# Side-chain replacements in a minibinder against EutP

The target is the ethanolamine utilization protein EutP from Eubacteriales.

Target sequence: MRTKRIMVIGAGGSGKTTLAHALNGDHSPVKRTPCLVYGARTIDAPAAYLESPWMVQHLIAEAQNASYVLMLVDQTKTREVYSPGFALAFRAPVIGVITKAGKSREQLERCEKELLKAGVQPPFYRVVFPSGEGLDELERRLNSY

Starting binder sequence: MEELIRKLKEIKREVKENSSDARELRRLARRFHRELKKYVRENNSDDPNIAYAIERAKALIDSSDDEIRIQARDFYLFLLFFIQYLESQ

In silico complex, binder last:
């Protein structure tokens, strides 16, 4: 029984659309749009929604109907995306997802610290594409009661 | 700026009133696009937020009838927060 979609947010190139397609079972070509993209299970929010305060307010309003918010952090990037406490604005549970996970402990710890500073609670889920490593654990979390 | 805001408020109201009518939603998206382009031309605006709004208007214009209806609530909310942004300038 599912009446709400999972919102997926993150910086450009963080793997949002790839993750959304995997969750939806969708093999369609990725399309670029400034608008929200509604899939079977997900709402994929363009990165522009994170880039200014008025767009973040819009994103928060859209998230009122989400079952979860997936906050993506790309382990290969060093620039932080989320301000302190960002996740606390959402009423839905926020799950931290680290994409492009690799072996660097320093980079992993940076991602975890950013998520914690943003207000996201552990555990954090590490996912690698195209292999799909880590996706089963994330799916179990999204389907847990 | 005040004239643009006034027109966008009219568009926002009509989007809410016509949220299931793809033809009207597309007409309103075209009007939104025209008003933004006019403002940029007349004022030599380089505001990236206005450029982004133009991009969104174009995406709505080019979307299918089913998609523009699905996007109607998002279009309304975008106008709401974009107008607040413009008012804060």
């Amino acid at each position: 029984m599912r009446t709400k979609r999972i919102m997926v947010i993150g910086a450009g190139g963080s793997g949002k659309t790839t993750l959304a397609h995997a969750l939806n079972g969708d093999h369609s070509p990725v399309k670029r749009t400034p608008c929200l993209v509604y899939g079977a299970r997900t709402i994929d929010a363009p990165a522009a929604y994170l880039e200014s305060p008025w767009m973040v307010q819009h994103l928060i309003a859209e998230a009122q109907n989400a079952s979860y918010v997936l906050m993506l952090v790309d382990q290969t990037k060093t620039r932080e995306v989320y301000s302190p406490g960002f996740a606390l604005a959402f009423r839905a549970p926020v799950i931290g997802v680290i994409t492009k996970a690799g072996k660097s402990r320093e980079q992993l710890e940076r991602c975890e610290k950013e998520l914690l500073k943003a207000g996201v609670q552990p555990p954090f889920y590490r996912v690698v594409f195209p292999s799909g490593e880590g996706l089963d654990e994330l799916e179990r979390r999204l389907n847990s009661y | 700026m005040e004239e643009l805001i006034r027109k966008l408020k009219e568009i926002k109201r009509e989007v809410k009133e016509n949220s299931s009518d793809a033809r009207e939603l597309r007409r309103l998206a075209r009007r939104f696009h025209r008003e933004l382009k006019k403002y940029v031309r007349e004022n030599n605006s380089d505001d990236p937020n206005i450029a982004y709004a133009i991009e969104r208007a174009k995406a709505l214009i080019d979307s299918s009838d089913d998609e523009i209806r699905i996007q109607a609530r998002d279009f309304y909310l975008f106008l709401l927060f974009f107008i607040q942004y413009l008012e804060s300038q």

All structures and binding outcomes here are computed predictions, not measurements.

## Step 1: glutamate 55 to phenylalanine

Q: The starting binder is the first template, the design to beat. Its Glu55, in helix 3, grazes target Pro34. Would phenylalanine make predicted binding worse or better?

A: Worse. The variant has no reliable modelled pose, perhaps because the ring is too bulky beside this target loop.

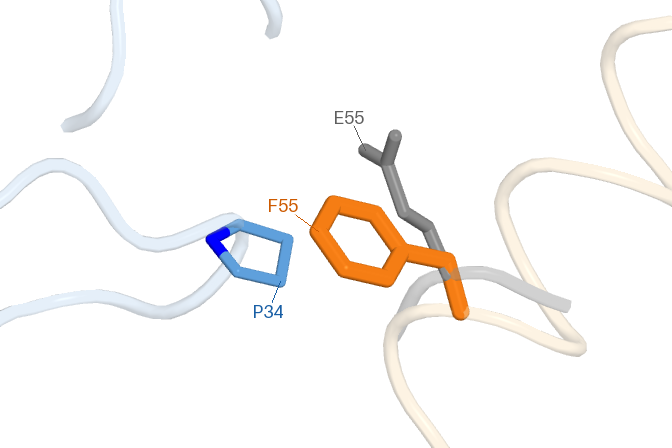
Glutamate 55 to phenylalanine near target Pro34, with the old side chain gray, the new one orange and target residues blue. Only one of the repeated predictions is pictured each time, with dashes for its possible hydrogen bonds; the discussion ignores those that don't recur across predictions.

## Step 2: phenylalanine 78 to leucine

Q: Binder Phe78, in helix 4, rests against target Trp54, Met55 and His58. Is predicted binding weaker or stronger with leucine?

A: Much weaker, with no dependable pose. Leucine is hydrophobic too, but probably cannot replace the flat ring against this largely aromatic patch.

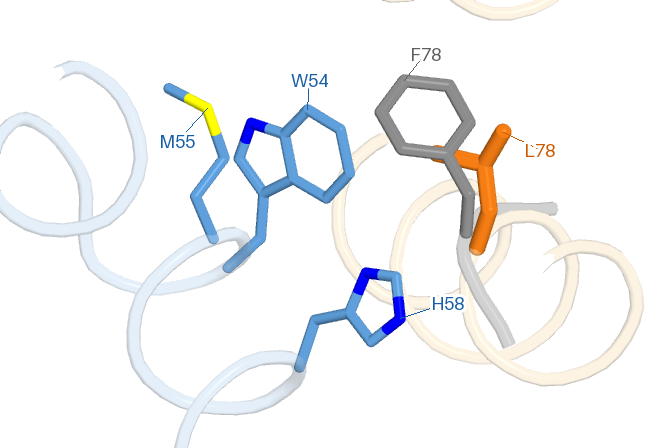
Phenylalanine 78 to leucine, with target Trp54, Met55 and His58.

## Step 3: phenylalanine 81 to proline

Q: Binder Phe81, in helix 4, lies against target Gln57, His58 and Ala61. Would proline strengthen predicted binding?

A: No, it would weaken sharply, leaving the placement uncertain. Proline removes a broad packing surface and likely distorts the helix.

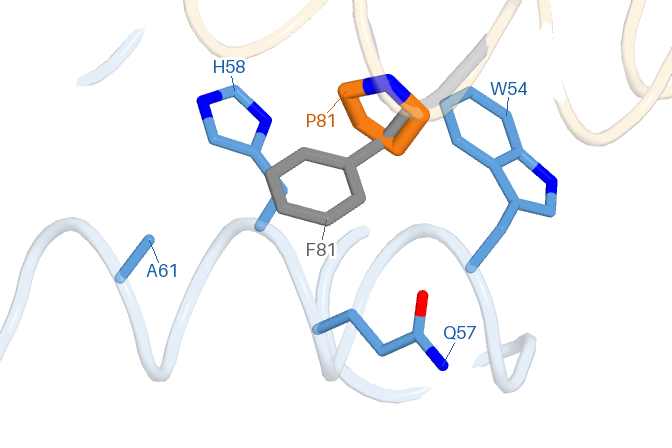
Phenylalanine 81 to proline, overlaid on the template's pose, with target Trp54, Gln57, His58 and Ala61.

## Step 4: aspartate 74 to serine

Q: Binder Asp74, in helix 4, touches target Leu36, hydrogen-bonds to target Tyr49 and His58, and sits near target Glu62. Does serine hurt predicted binding?

A: No, it helps greatly, and this variant becomes the template. Ser74 hydrogen-bonds through its backbone to target His58. Binder Leu60 gains contact with target Cys35, while binder Arg56 loses a hydrogen bond to target Pro34 and binder Phe78 leaves target Met55. Removing a negative charge near the target's acidic Glu62 probably outweighs the losses.

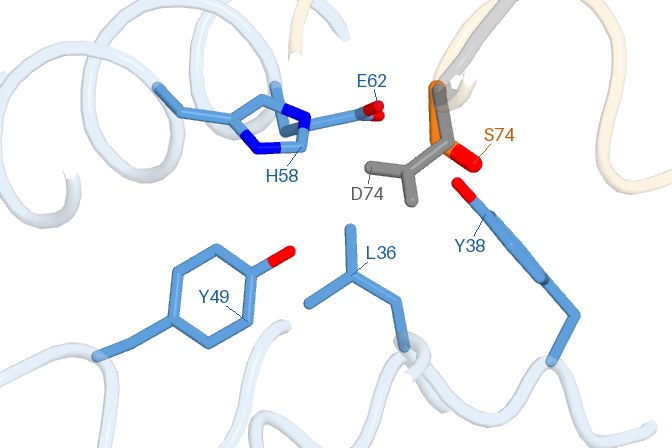
Aspartate 74 to serine, with target Leu36, Tyr38, Tyr49, His58 and Glu62.

## Step 5: asparagine 49 to phenylalanine

Q: Binder Asn49, in helix 3, hydrogen-bonds to target Ser52 and Trp54 and leans on the latter. What happens to predicted binding with phenylalanine?

A: It deteriorates badly, and no convincing pose emerges. The ring cannot make those hydrogen bonds and may be too large.

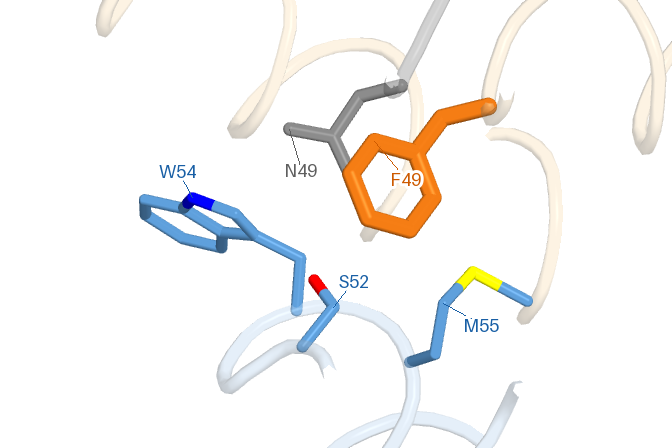
Asparagine 49 to phenylalanine, with target Ser52, Trp54 and Met55.

## Step 6: arginine 73 to leucine

Q: Binder Arg73, in helix 4, forms a salt bridge with target Glu62. Is the leucine variant predicted to bind more tightly than the template?

A: No, far less tightly, and its position is uncertain. A purely hydrophobic side chain probably makes a poor neighbor for the target's carboxylate.

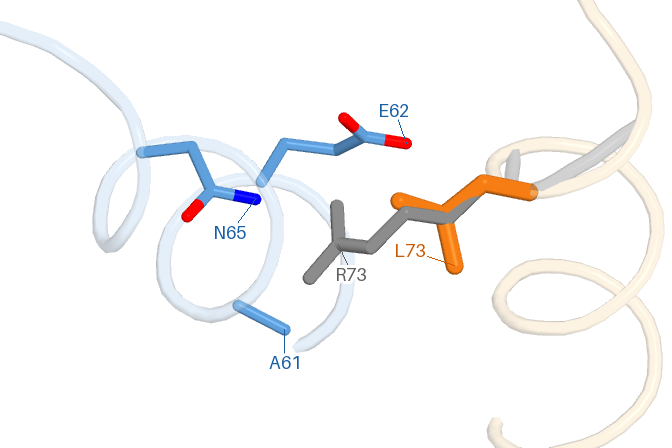
Arginine 73 to leucine, overlaid on the template's pose, with target Ala61, Glu62 and Asn65.

## Step 7: tyrosine 52 to alanine and arginine 73 to lysine

Q: Binder Tyr52, in helix 3, hydrogen-bonds to the backbone of target Pro34 and nestles against target Pro34, Ala48 and Met55. Binder Arg73 pairs with target Glu62. Would alanine and lysine, respectively, make predicted binding worse or better?

A: Much worse. Ala52 keeps no stable contact, and Lys73 only brushes target Glu62 and Asn65. Losing the tyrosine's packing and hydrogen bond is a plausible cause, but the two effects cannot be separated.

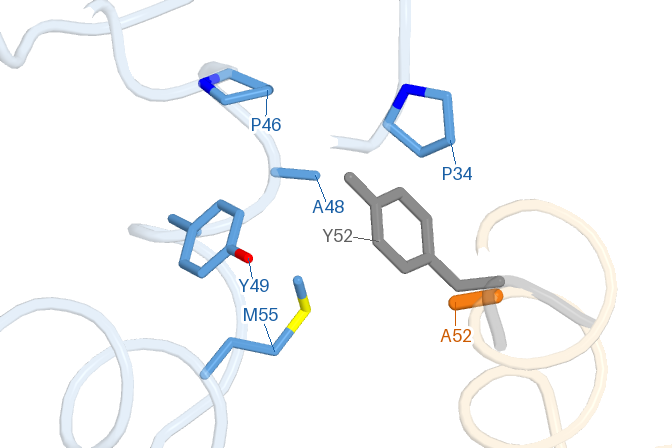
Tyrosine 52 to alanine, with target Pro34, Pro46, Ala48, Tyr49 and Met55.

## Step 8: leucine 77 to tryptophan

Q: Binder Leu77, in helix 4, contacts target His58, Ala61 and Glu62. Is predicted binding weaker or stronger with tryptophan?

A: Weaker. Trp77 still meets target His58 and Ala61, but not Glu62. The large ring gains no new partner and may fit poorly against the target helix.

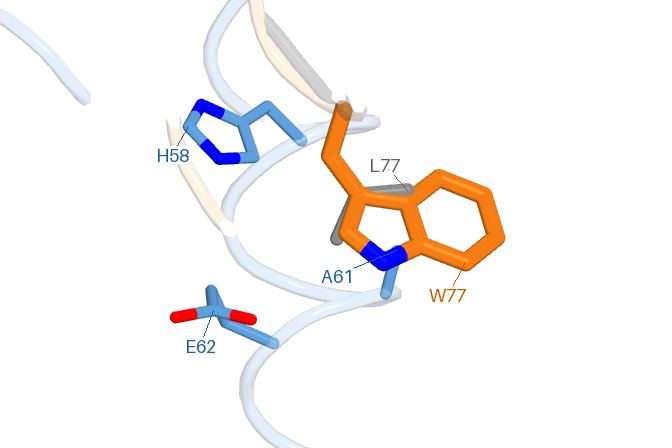
Leucine 77 to tryptophan, with target His58, Ala61 and Glu62.

## Step 9: alanine 59 to proline

Q: Binder Ala59, in helix 3, sits against target Pro34. Would proline strengthen predicted binding?

A: No, it would weaken greatly. Pro59 keeps that contact, though binder Leu60 loses target Cys35. Proline lacks the backbone hydrogen that helices use for bonding, so it likely disturbs helix 3.

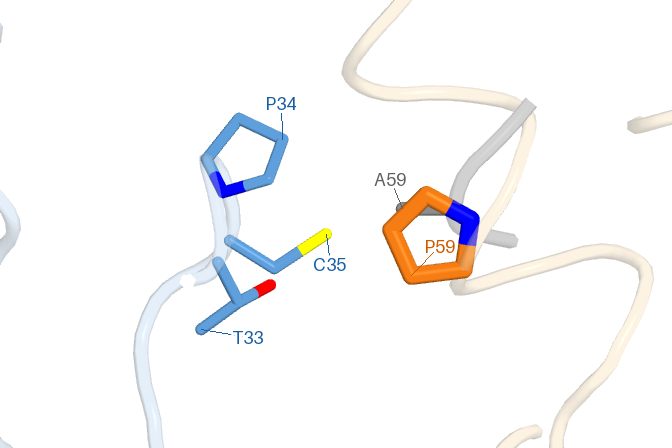
Alanine 59 to proline, with target Thr33, Pro34 and Cys35.

## Step 10: arginine 73 to histidine and glutamine 84 to asparagine

Q: In helix 4, binder Arg73 bridges to target Glu62, and binder Gln84 skims target Gln57. Do histidine and asparagine, respectively, hurt predicted binding?

A: No, it is essentially unchanged, and the template stays. His73 only lightly touches target Glu62, and Asn84 has no lasting contact. The salt bridge thus seems dispensable here. Given leucine's result, polarity at binder position 73 may matter more.

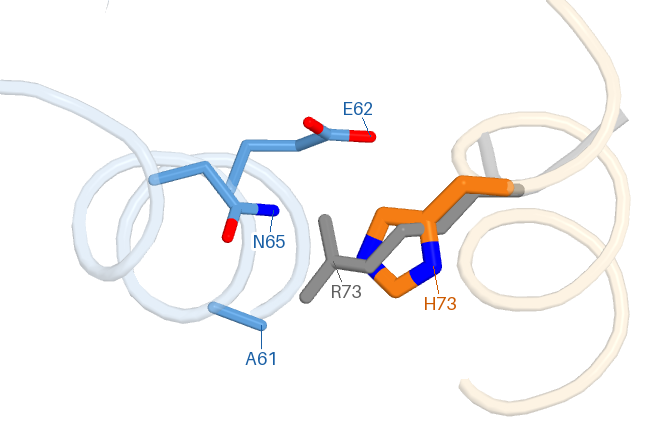
Arginine 73 to histidine, with target Ala61, Glu62 and Asn65.

## Step 11: asparagine 49 to aspartate and isoleucine 61 to alanine

Q: In helix 3, binder Asn49 hydrogen-bonds to target Ser52 and Trp54, while binder Ile61 has no regular target partner. What happens to predicted binding with aspartate and alanine, respectively?

A: It improves, and both replacements enter the template. Asp49 keeps both hydrogen bonds and the packing against target Trp54. Binder Ala61 stays off the interface, and binder Leu60 loses target Cys35. Aspartate may accept hydrogen bonds more strongly, but the contacts do not explain the gain, and neither replacement is tested alone.

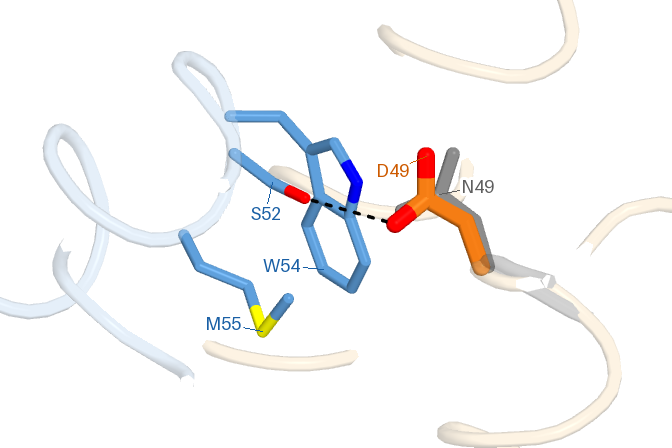
Asparagine 49 to aspartate, with target Ser52, Trp54 and Met55.

## Step 12: arginine 56 to valine

Q: Binder Arg56, in helix 3, lies along target Pro34 and Cys35 and hydrogen-bonds to target Tyr49. Is the valine variant predicted to bind more tightly than the template?

A: Yes, more tightly, and it becomes the template. Val56 touches only target Pro34. Binder Glu55 now settles against that proline and binder Leu60 regains target Cys35, while binder Leu77 loses target Glu62. A compact hydrophobic side chain may let the helix sit more snugly on the loop.

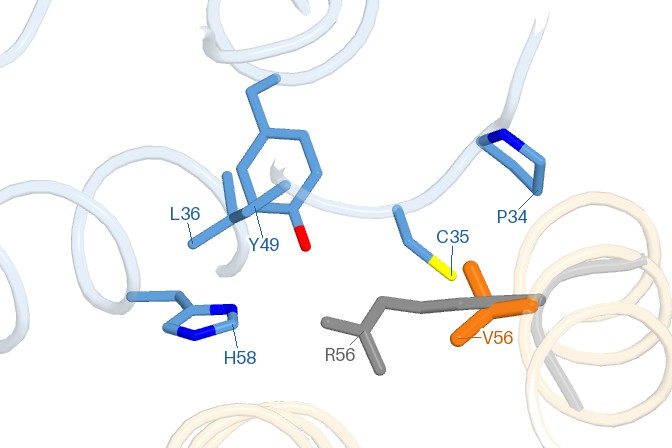
Arginine 56 to valine, with target Pro34, Cys35, Leu36, Tyr49 and His58.

## Step 13: isoleucine 70 to leucine and phenylalanine 78 to tryptophan

Q: In helix 4, binder Ile70 rests on target Tyr38, and binder Phe78 on target Trp54 and His58. Would leucine and tryptophan, respectively, make predicted binding worse or better?

A: Much worse. These contacts all persist, and Trp78 even adds a hydrogen bond to target Tyr49, so contacts do not explain the drop. The larger ring may crowd the site, but either replacement could be responsible.

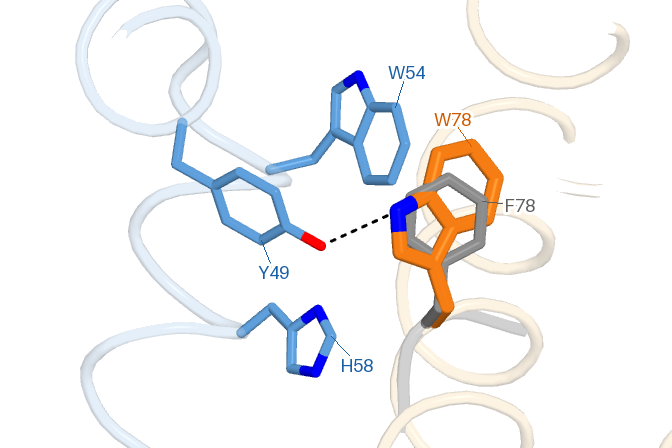
Phenylalanine 78 to tryptophan, with target Tyr49, Trp54 and His58.

## Step 14: serine 74 to lysine and phenylalanine 78 to leucine

Q: Binder Ser74 now touches target Tyr38 and hydrogen-bonds to target His58, and binder Phe78 meets target Trp54 and His58. Is predicted binding weaker or stronger with lysine and leucine, respectively?

A: Much weaker, with no trustworthy pose. Leu78 alone has a similar effect in step 2 and could account for this, leaving lysine's contribution unknown.

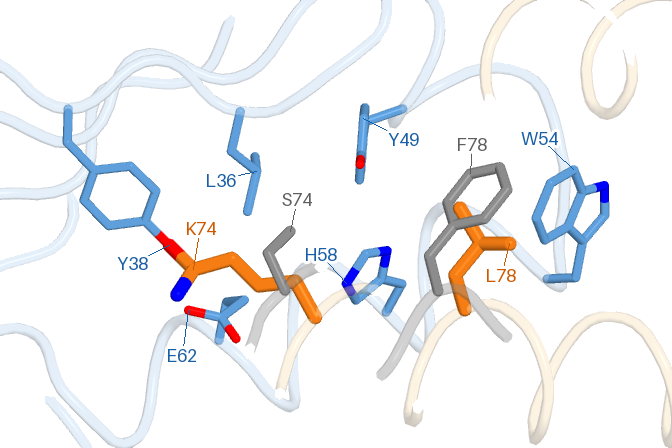
Serine 74 to lysine and phenylalanine 78 to leucine, with target Leu36, Tyr38, Tyr49, Trp54, His58 and Glu62.

## Step 15: glutamine 71 to tryptophan

Q: Binder Gln71, in helix 4, hydrogen-bonds to the backbone of target Leu36 and contacts target Tyr38. Would tryptophan strengthen predicted binding?

A: No, it would weaken greatly. Trp71 keeps both interactions and adds target Cys35, while binder Ser74 loses target Tyr38. The contacts hardly explain so large a fall, though the bulky ring may strain the fit.

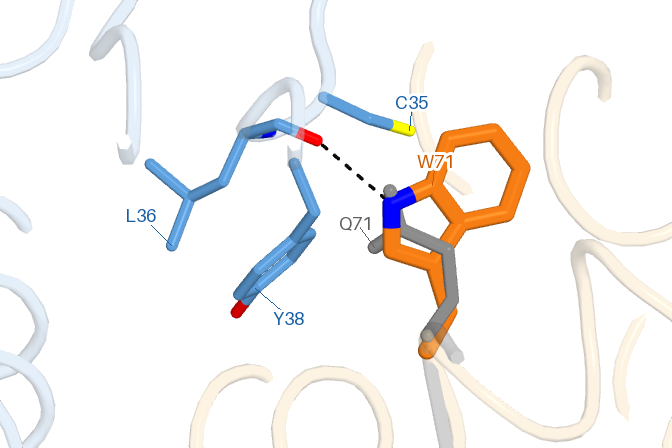
Glutamine 71 to tryptophan, with target Cys35, Leu36 and Tyr38.

## Step 16: glutamate 55 to alanine

Q: Binder Glu55 now rests against target Pro34. Does alanine hurt predicted binding?

A: No, it is essentially unchanged, and the template stays. Ala55 keeps the contact, suggesting that the glutamate's charge contributes little.

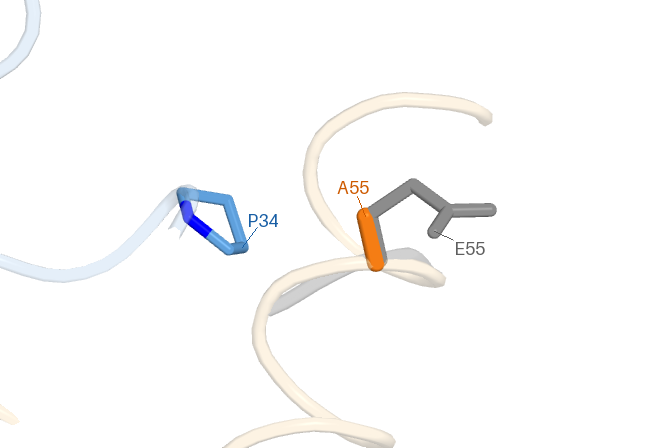
Glutamate 55 to alanine, with target Pro34.

## What the predictions favor against EutP

The best design is the template from step 12, carrying asparagine 49 to aspartate, arginine 56 to valine, isoleucine 61 to alanine and aspartate 74 to serine. It is predicted to bind far better than the starting binder, with a confidently modelled interface.

Final binder sequence: MEELIRKLKEIKREVKENSSDARELRRLARRFHRELKKYVRENNSDDPDIAYAIEVAKALADSSDDEIRIQARSFYLFLLFFIQYLESQ

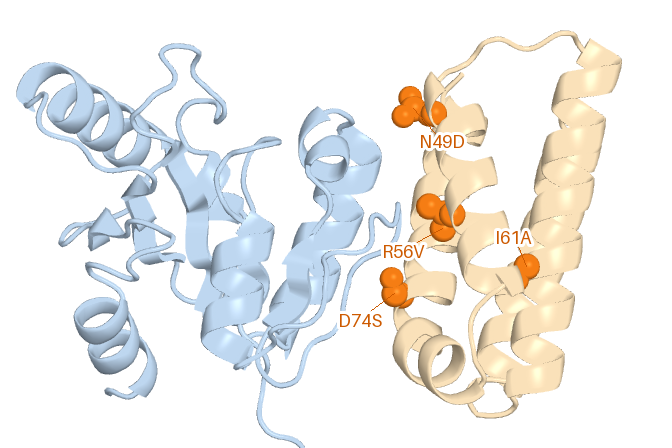
The final complex, with the target pale blue, the binder pale orange and side chains that differ from the start as orange spheres.

On binder helix 4, the predictions favor phenylalanines at 78 and 81 against target Trp54 and His58, with Phe82 and Tyr85 also covering Trp54. They favor a medium-sized leucine at 77, a small neutral serine at 74 and a polar residue at 73 facing target Glu62. Binder Ile70 and Gln71 hold the target loop around Leu36 and Tyr38.

On binder helix 3, they favor a short polar residue at 49 that hydrogen-bonds to target Ser52 and Trp54. Binder Tyr52 and the compact Val56 and Ala59 surround target Pro34, while binder position 55 accepts glutamate or alanine.

The predictions argue against a negative charge at binder position 74, leucine at 73 or 78, proline within either helix, and large rings at 49, 55, 71 or 77, even when a ring adds a contact.